# Editing a nanobody against a HicB-like antitoxin domain protein

Target, a HicB-like antitoxin domain-containing protein: MAKYTIILEPNDPQEGYTIRVPALPGCVTYGRTKKEALARAKEAIEGFIEGLEKAGEPVPEEITPVEMDTVTV

Starting nanobody (VHH): QVQLVESGGGLVQAGASLRLSCAASGSLDGVDILSMGWYRQAPGKQRELVAAIEVEKGITNYADSVKGRFTISRDRAKNMVYLQMNSLKPEDTAVYYCNFFIPSGGRYSISWGQGTQVTVSS

Predicted complex (target, then binder):
């Protein structure tokens, strides 16, 4: 089973979360709650991968971990 | 079903610019496009990502080989995606395909265009 890092971005002041998948540019979706967003992320990733495979495109794998950090200014 | 048509390809000299356009036709009414992109395939090579844009927030991704030279943009009202290609090199010669990432029929899928040829001569 492949794993993909997702980024959940709150849509403040709007409700919900936008999900992006760094290893799959263009694979995005939205959910009103974190639980919904995670469920929709799985479906979006599966559909995106299927779309790439049908076009004969290699499916990117997540080789380098995504890192998060902060800088005080 | 969504049908995508690319235009704007052609034969140009190295250093020139081209602007590719991709329009959706057919049954796009009421479908929210989540993202749009451009891929390319040179002879004997695998199709590779060139650029992608998330429709709602405008977040872009580019292949390293085109950063600073190519710009992806979209027109949300017209459901169009564009690729401005500047400082073209012979290595950019390929068939360019657009795609849309769409939630359709309760499923997510990619619709692909038929491709447009870009040829860059020395």
């Amino acid at each position: 089973m492949a794993k993909y890092t997702i980024i959940l971005e709150p849509n403040d002041p709007q409700e919900g979360y936008t999900i992006r998948v760094p290893a799959l540019p263009g694979c995005v979706t939205y959910g009103r709650t974190k639980k919904e967003a995670l469920a929709r992320a799985k479906e979006a990733i599966e559909g995106f991968i299927e779309g790439l495979e049908k076009a004969g495109e290699p499916v990117p794998e997540e080789i380098t971990p995504v890192e998060m950090d902060t800088v005080t200014v | 079903q969504v049908q995508l048509v690319e235009s704007g390809g052609g034969l140009v000299q190295a250093g020139a610019s081209l602007r590719l356009s991709c329009a959706a036709s057919g049954s796009l009414d009421g479908v929210d496009i989540l993202s749009m992109g451009w891929y390319r395939q040179a002879p004997g090579k695998q199709r590779e990502l060139v650029a992608a844009i998330e429709v709602e927030k405008g977040i872009t991704n580019y292949a390293d080989s085109v950063k600073g030279r190519f710009t992806i943009s979209r027109d949300r009202a017209k459901n169009m995606v564009y690729l401005q290609m500047n400082s073209l090199k012979p290595e950019d010669t390929a068939v360019y395909y657009c795609n849309f990432f769409i939630p359709s029929g309760g499923r997510y899928s990619i619709s692909w265009g038929q491709g447009t040829q870009v040829t860059v001569s020395s």

The site spans a helical stretch of the target from Arg40 to Ala55, strand residues such as Glu9, Thr18 and Val28, and loop residues including Pro25, Gly26 and Cys27. Numbering is sequential along each chain and follows no antibody scheme. All structures and binding outcomes here come from computer prediction, not measurement. Each mutant edits the binder and is compared with the best design so far.

## Tryptophan in place of Phe101

Q: Phe101, in CDR3, rests against the target's Cys27, Ala44 and Phe48. How does the larger tryptophan fare?

A: Predicted affinity decreases sharply. The mutant has no reliable placement on the target, perhaps because the double ring overfills this hydrophobic space.

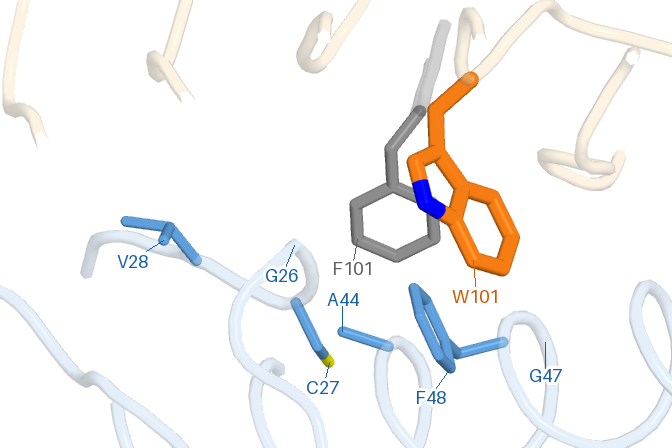
Tryptophan in place of Phe101 near Cys27, Ala44 and Phe48, with the old side chain gray, the new one orange and target residues blue. These views use one predicted model apiece and draw its polar contacts as dashes; only those that persist from model to model count as bonds in the text.

## Threonine in place of Ser35

Q: Ser35, in CDR1, touches the target's Gly26 and hydrogen-bonds to its backbone. What does threonine do here?

A: It is predicted to impair binding severely, leaving the binder's position uncertain. The hydroxyl remains, but an extra methyl may not fit so near the target's backbone.

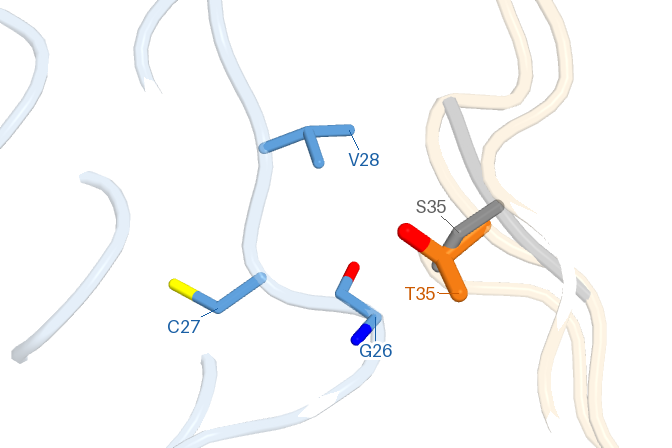
Threonine in place of Ser35, overlaid on the earlier pose beside Gly26, Cys27 and Val28.

## Serine in place of Ile110

Q: Ile110, in CDR3, lies against the target's Phe48, Gly51 and Leu52. What follows with serine?

A: The edit is predicted to be very harmful, and no dependable pose emerges. Small, polar serine probably leaves this oily helix face poorly covered.

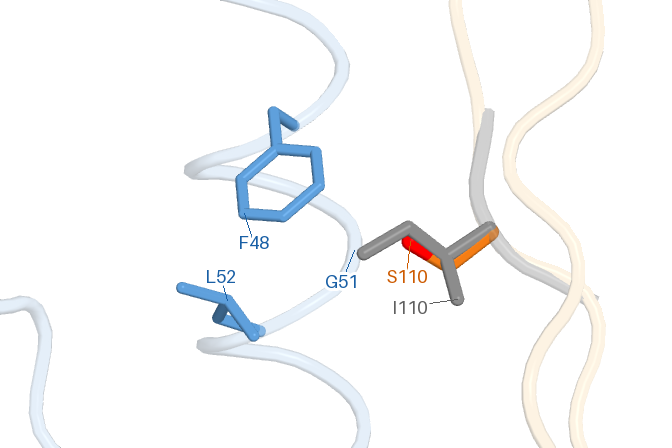
Serine in place of Ile110, overlaid on the earlier pose beside Phe48, Gly51 and Leu52.

## Phenylalanine in place of Glu56, leucine in place of Ile102

Q: Neither Glu56 in CDR2 nor Ile102 in CDR3 consistently touches the target. What comes of phenylalanine and leucine, respectively?

A: Predicted affinity increases, and both edits are carried forward. Neither new residue makes a lasting contact, so the contacts explain nothing and neither edit can take sole credit.

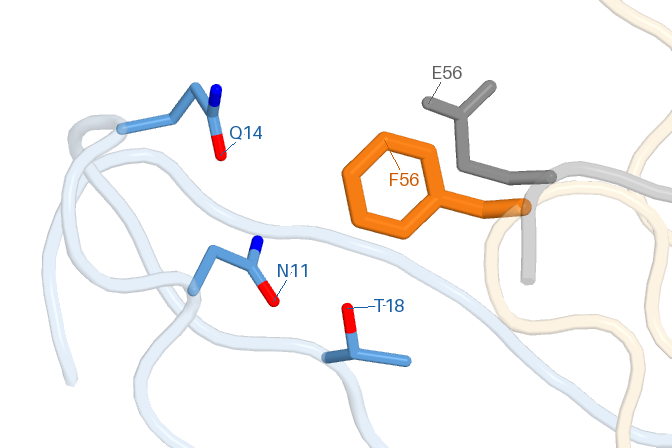
Phenylalanine in place of Glu56, with the target's Asn11, Gln14 and Thr18.

## Arginine in place of Ala52

Q: The binder's Ala52, in CDR2, sits against the target's Pro25. How does arginine compare?

A: It is predicted to impair binding. Arg52 reaches the target's Gly26 and Phe48 instead, while the binder's Tyr39 loses target Leu52 and its Leu49 loses Pro25. The long, charged chain seems to displace neighboring packing.

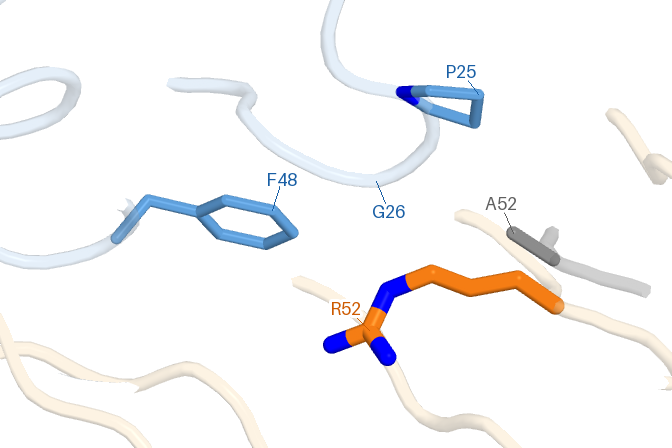
Arginine in place of Ala52, with the target's Pro25, Gly26 and Phe48.

## Methionine in place of Leu34, aspartate in place of Ser35

Q: In CDR1, Leu34 touches the target's Val28, and Ser35 bonds to Gly26. What happens with methionine at 34 and aspartate at 35?

A: Predicted affinity decreases greatly. Met34 spreads across the target's Val28, Thr29 and Tyr30, and Asp35 meets Gly26 and Val28 without the hydrogen bond. The binder's Tyr39 and Ala52 also lose their contacts. The missing bond is a plausible cause, though either edit could contribute.

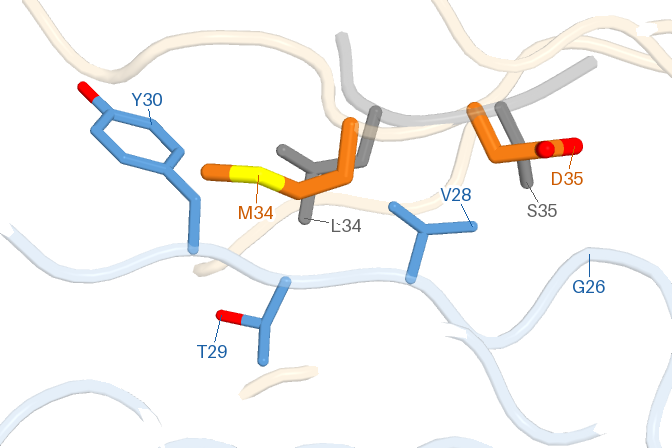
Methionine and aspartate in place of Leu34 and Ser35, near Gly26, Val28, Thr29 and Tyr30.

## Threonine in place of Ser109, valine in place of Ile110

Q: Ser109 grazes the target's Gly47, while Ile110 covers Phe48, Gly51 and Leu52. How do threonine at 109 and valine at 110 fare?

A: The pair is predicted to be harmless but offers no gain, and is not kept. Thr109 has no regular partner, and the binder's Phe56 picks up target Asn11. Val110 loses Leu52 but retains Phe48 and Gly51, suggesting that a smaller branched hydrophobe suffices.

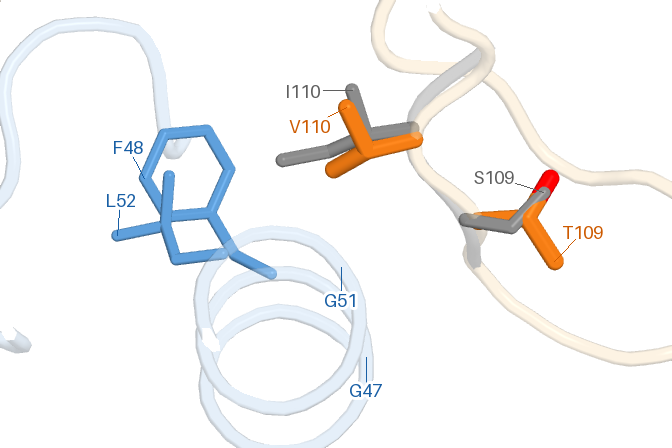
Threonine and valine in place of Ser109 and Ile110, near Gly47, Phe48, Gly51 and Leu52.

## Glycine in place of Asn61, phenylalanine in place of Tyr108

Q: Asn61 in CDR2 touches the target's Pro25. Tyr108 in CDR3 lies against Thr29, Glu43 and Ala44, hydrogen-bonding to Thr29. What do glycine and phenylalanine, respectively, bring?

A: They are predicted to impair binding. Gly61 lets go of Pro25, and Phe108 keeps the packing but lacks the bonding hydroxyl. The binder's Trp112 also loses its bond to the target's Gly51 backbone. These losses apparently outweigh new contacts from the binder's Phe56 and Lys57 to Asn11, but blame cannot be divided between the edits.

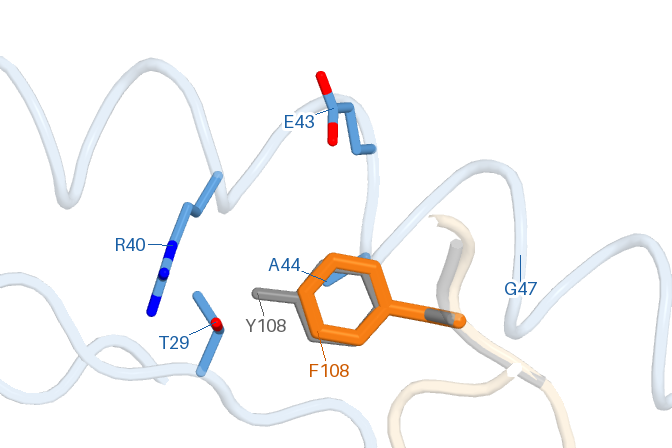
Phenylalanine in place of Tyr108, near Thr29, Glu43 and Ala44.

## Tyrosine in place of Pro103

Q: Pro103, in CDR3, has no regular contact with the target. What is the effect of tyrosine?

A: It is predicted to improve binding and joins the best design so far. Tyr103 lies against the target's Arg40. Aromatic rings pair well with arginine's flat, charged end, which may explain the gain.

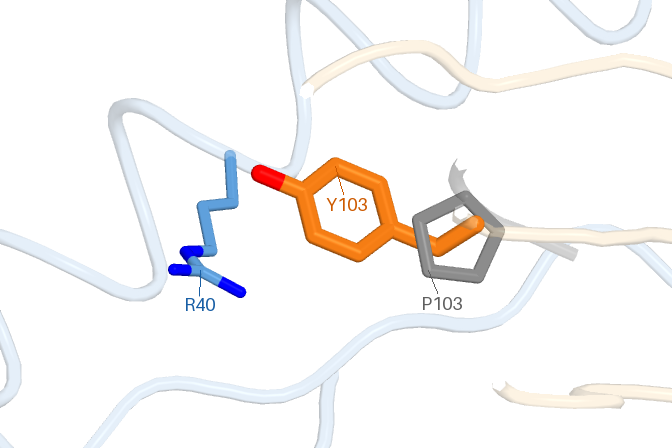
Tyrosine in place of Pro103, with the target's Arg40.

## Leucine in place of Phe101

Q: Phe101 still contacts the target's Cys27, Ala44 and Phe48. How does leucine do?

A: Predicted affinity decreases. Leu101 keeps Cys27 and Phe48 but misses Ala44. Taken with tryptophan's result, this suggests a space sized for phenylalanine.

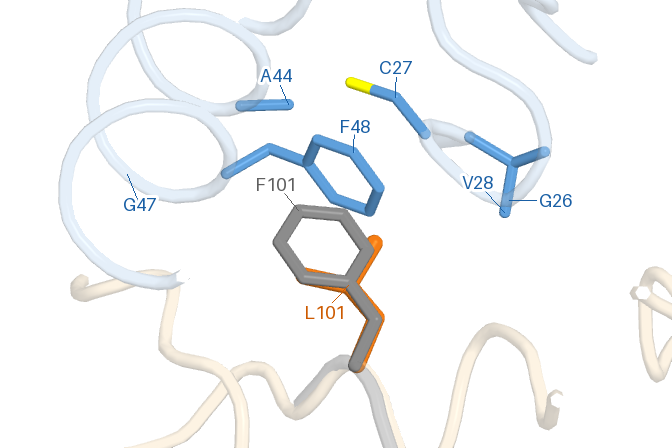
Leucine in place of Phe101, near Cys27, Ala44 and Phe48.

## Isoleucine in place of Leu28, arginine in place of Lys57

Q: The binder's Leu28, in CDR1, makes no lasting contact, and Lys57, in CDR2, forms a salt bridge with the target's Glu9. What follows with isoleucine and arginine, respectively?

A: Predicted affinity is about unchanged, and neither edit is kept. Ile28 also finds no steady partner. Arg57 touches the target's Glu9 and hydrogen-bonds to Asn11 and the Pro10 backbone, perhaps only offsetting the lost salt bridge.

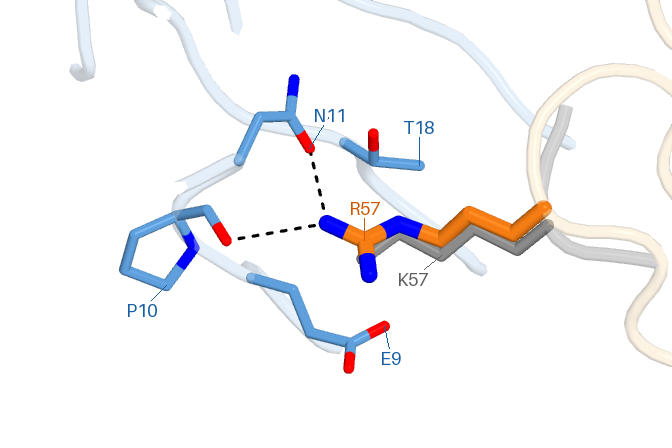
Arginine in place of Lys57, near Glu9, Pro10 and Asn11.

## Glutamine in place of Ile110

Q: Ile110 covers the target's Phe48, Gly51 and Leu52. What does glutamine make of this surface?

A: The edit is predicted to be harmful. Gln110 touches Phe48 and Gly51 and bonds to the Phe48 backbone, but loses Leu52. Since valine also loses Leu52 without a predicted cost, polarity is the likelier problem.

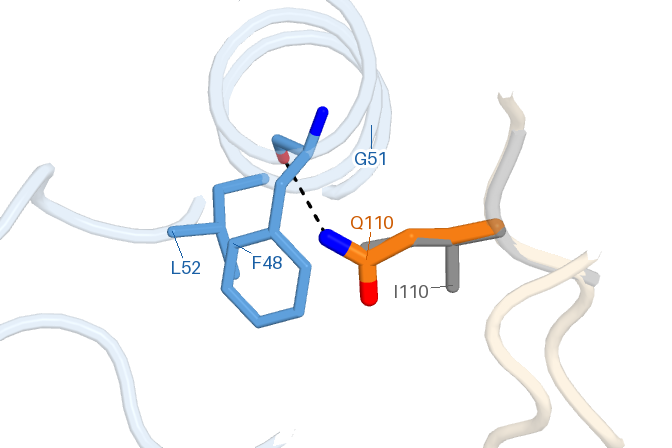
Glutamine in place of Ile110, near Phe48, Gly51 and Leu52.

## Arginine in place of Lys57

Q: Lys57 pairs with the target's Glu9. What does arginine do on its own?

A: It is predicted to be neutral, so lysine stays. Arg57 keeps the salt bridge this time and bonds to the target's Asn11 and Pro10 backbone. The extra bonds may be worth little because they replace bonds to water.

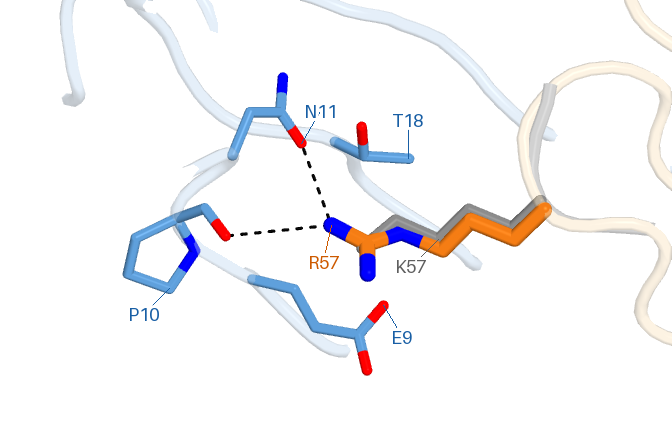
Arginine alone in place of Lys57, near Glu9, Pro10 and Asn11.

## Isoleucine in place of Phe56, arginine in place of Phe101

Q: Phe56 brushes the target's Asn11 and Thr18, while Phe101 meets Cys27, Ala44 and Phe48. What happens with isoleucine at 56 and arginine at 101?

A: The pair is predicted to impair binding drastically, and the complex cannot be modelled with confidence. A charge in the hydrophobic space at 101 is the main suspect, although Ile56 may contribute.

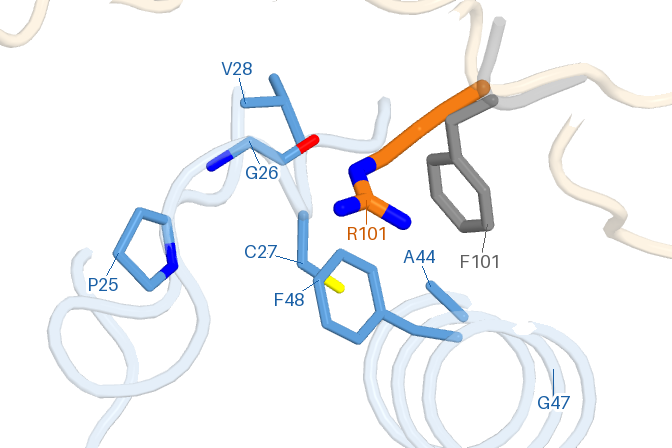
Arginine in place of Phe101, near Cys27, Ala44 and Phe48.

## Arginine in place of Lys57, aspartate in place of Gly58

Q: Lys57 pairs with the target's Glu9, and its neighbor Gly58 has no consistent contact. How do arginine at 57 and aspartate at 58 fare together?

A: They are predicted to be helpful, and both are carried forward. Arg57 bridges to Glu9 and bonds to the target's Asn11 and Thr18, while the binder's Phe56 settles onto Thr18, Val28 and Thr29. Arginine alone changes little, so Asp58 appears to make the difference in this pairing. Lacking a steady target contact, it may act by shaping CDR2.

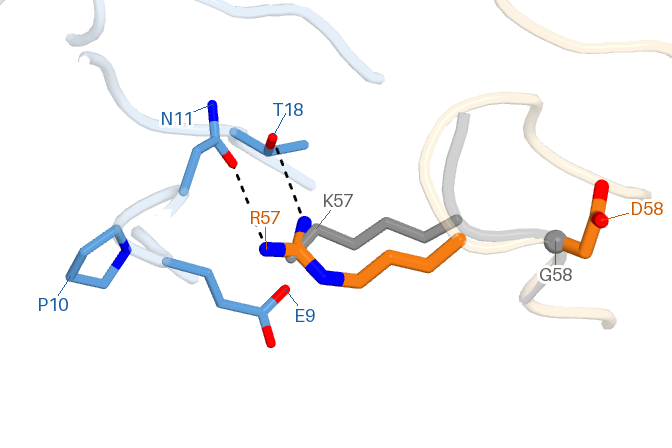
Arginine and aspartate in place of Lys57 and Gly58, near Glu9, Asn11 and Thr18.

## Methionine in place of Leu34, asparagine in place of Arg57

Q: Leu34 now only skims the target's Val28, and Arg57 engages Glu9, Asn11 and Thr18. What comes of methionine at 34 and asparagine at 57?

A: Predicted affinity decreases. Met34 contacts the target's Val28 and Thr29, and the binder's Glu54 gains Arg20, but Asn57 merely grazes Thr18 and Arg20. Losing the salt bridge and hydrogen bonds probably matters, though methionine is never tested alone.

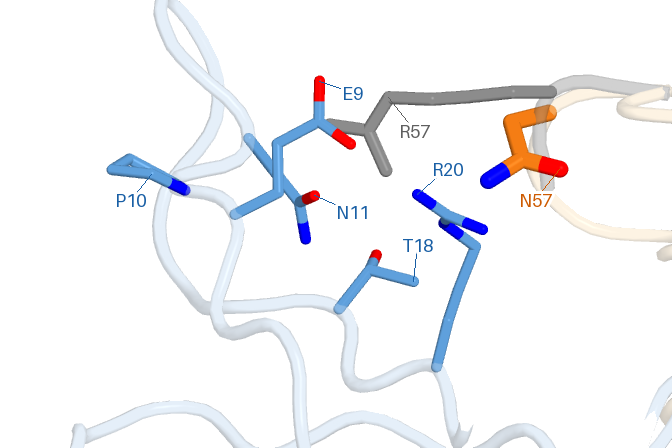
Asparagine in place of Arg57, near Glu9, Asn11, Thr18 and Arg20.

## What this target wants from a binder

The best design overall carries Phe56, Arg57, Asp58, Leu102 and Tyr103. It is confidently modelled and predicted to bind far better than the start.

Final sequence: QVQLVESGGGLVQAGASLRLSCAASGSLDGVDILSMGWYRQAPGKQRELVAAIEVFRDITNYADSVKGRFTISRDRAKNMVYLQMNSLKPEDTAVYYCNFFLYSGGRYSISWGQGTQVTVSS

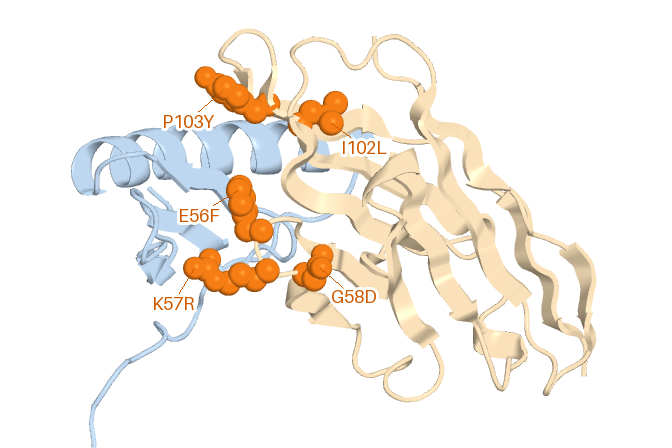
The final complex, with the target pale blue, the binder pale orange and side chains that differ from the start as orange spheres.

The predictions favor a hydrophobic center: phenylalanine at binder position 101 against the target's Cys27, Ala44 and Phe48, and isoleucine or valine at 110 on the helix. Beside the target's Pro25 and Gly26, they favor small side chains, namely alanine at 52 and a hydrogen-bonding serine at 35.

Around that center, they favor tyrosines at 103 and 108 by the target's Arg40 and Thr29, and a long, positive side chain at 57 for Glu9, best as arginine beside Asp58. The binder's Phe56 covers the strands, while framework residues Tyr39 and Trp112, never edited, contact the target's Leu52.

The predictions argue against resizing Phe101, putting polar side chains at 110, crowding positions 35 and 52, or giving up hydrogen bonds and salt bridges for extra contact elsewhere.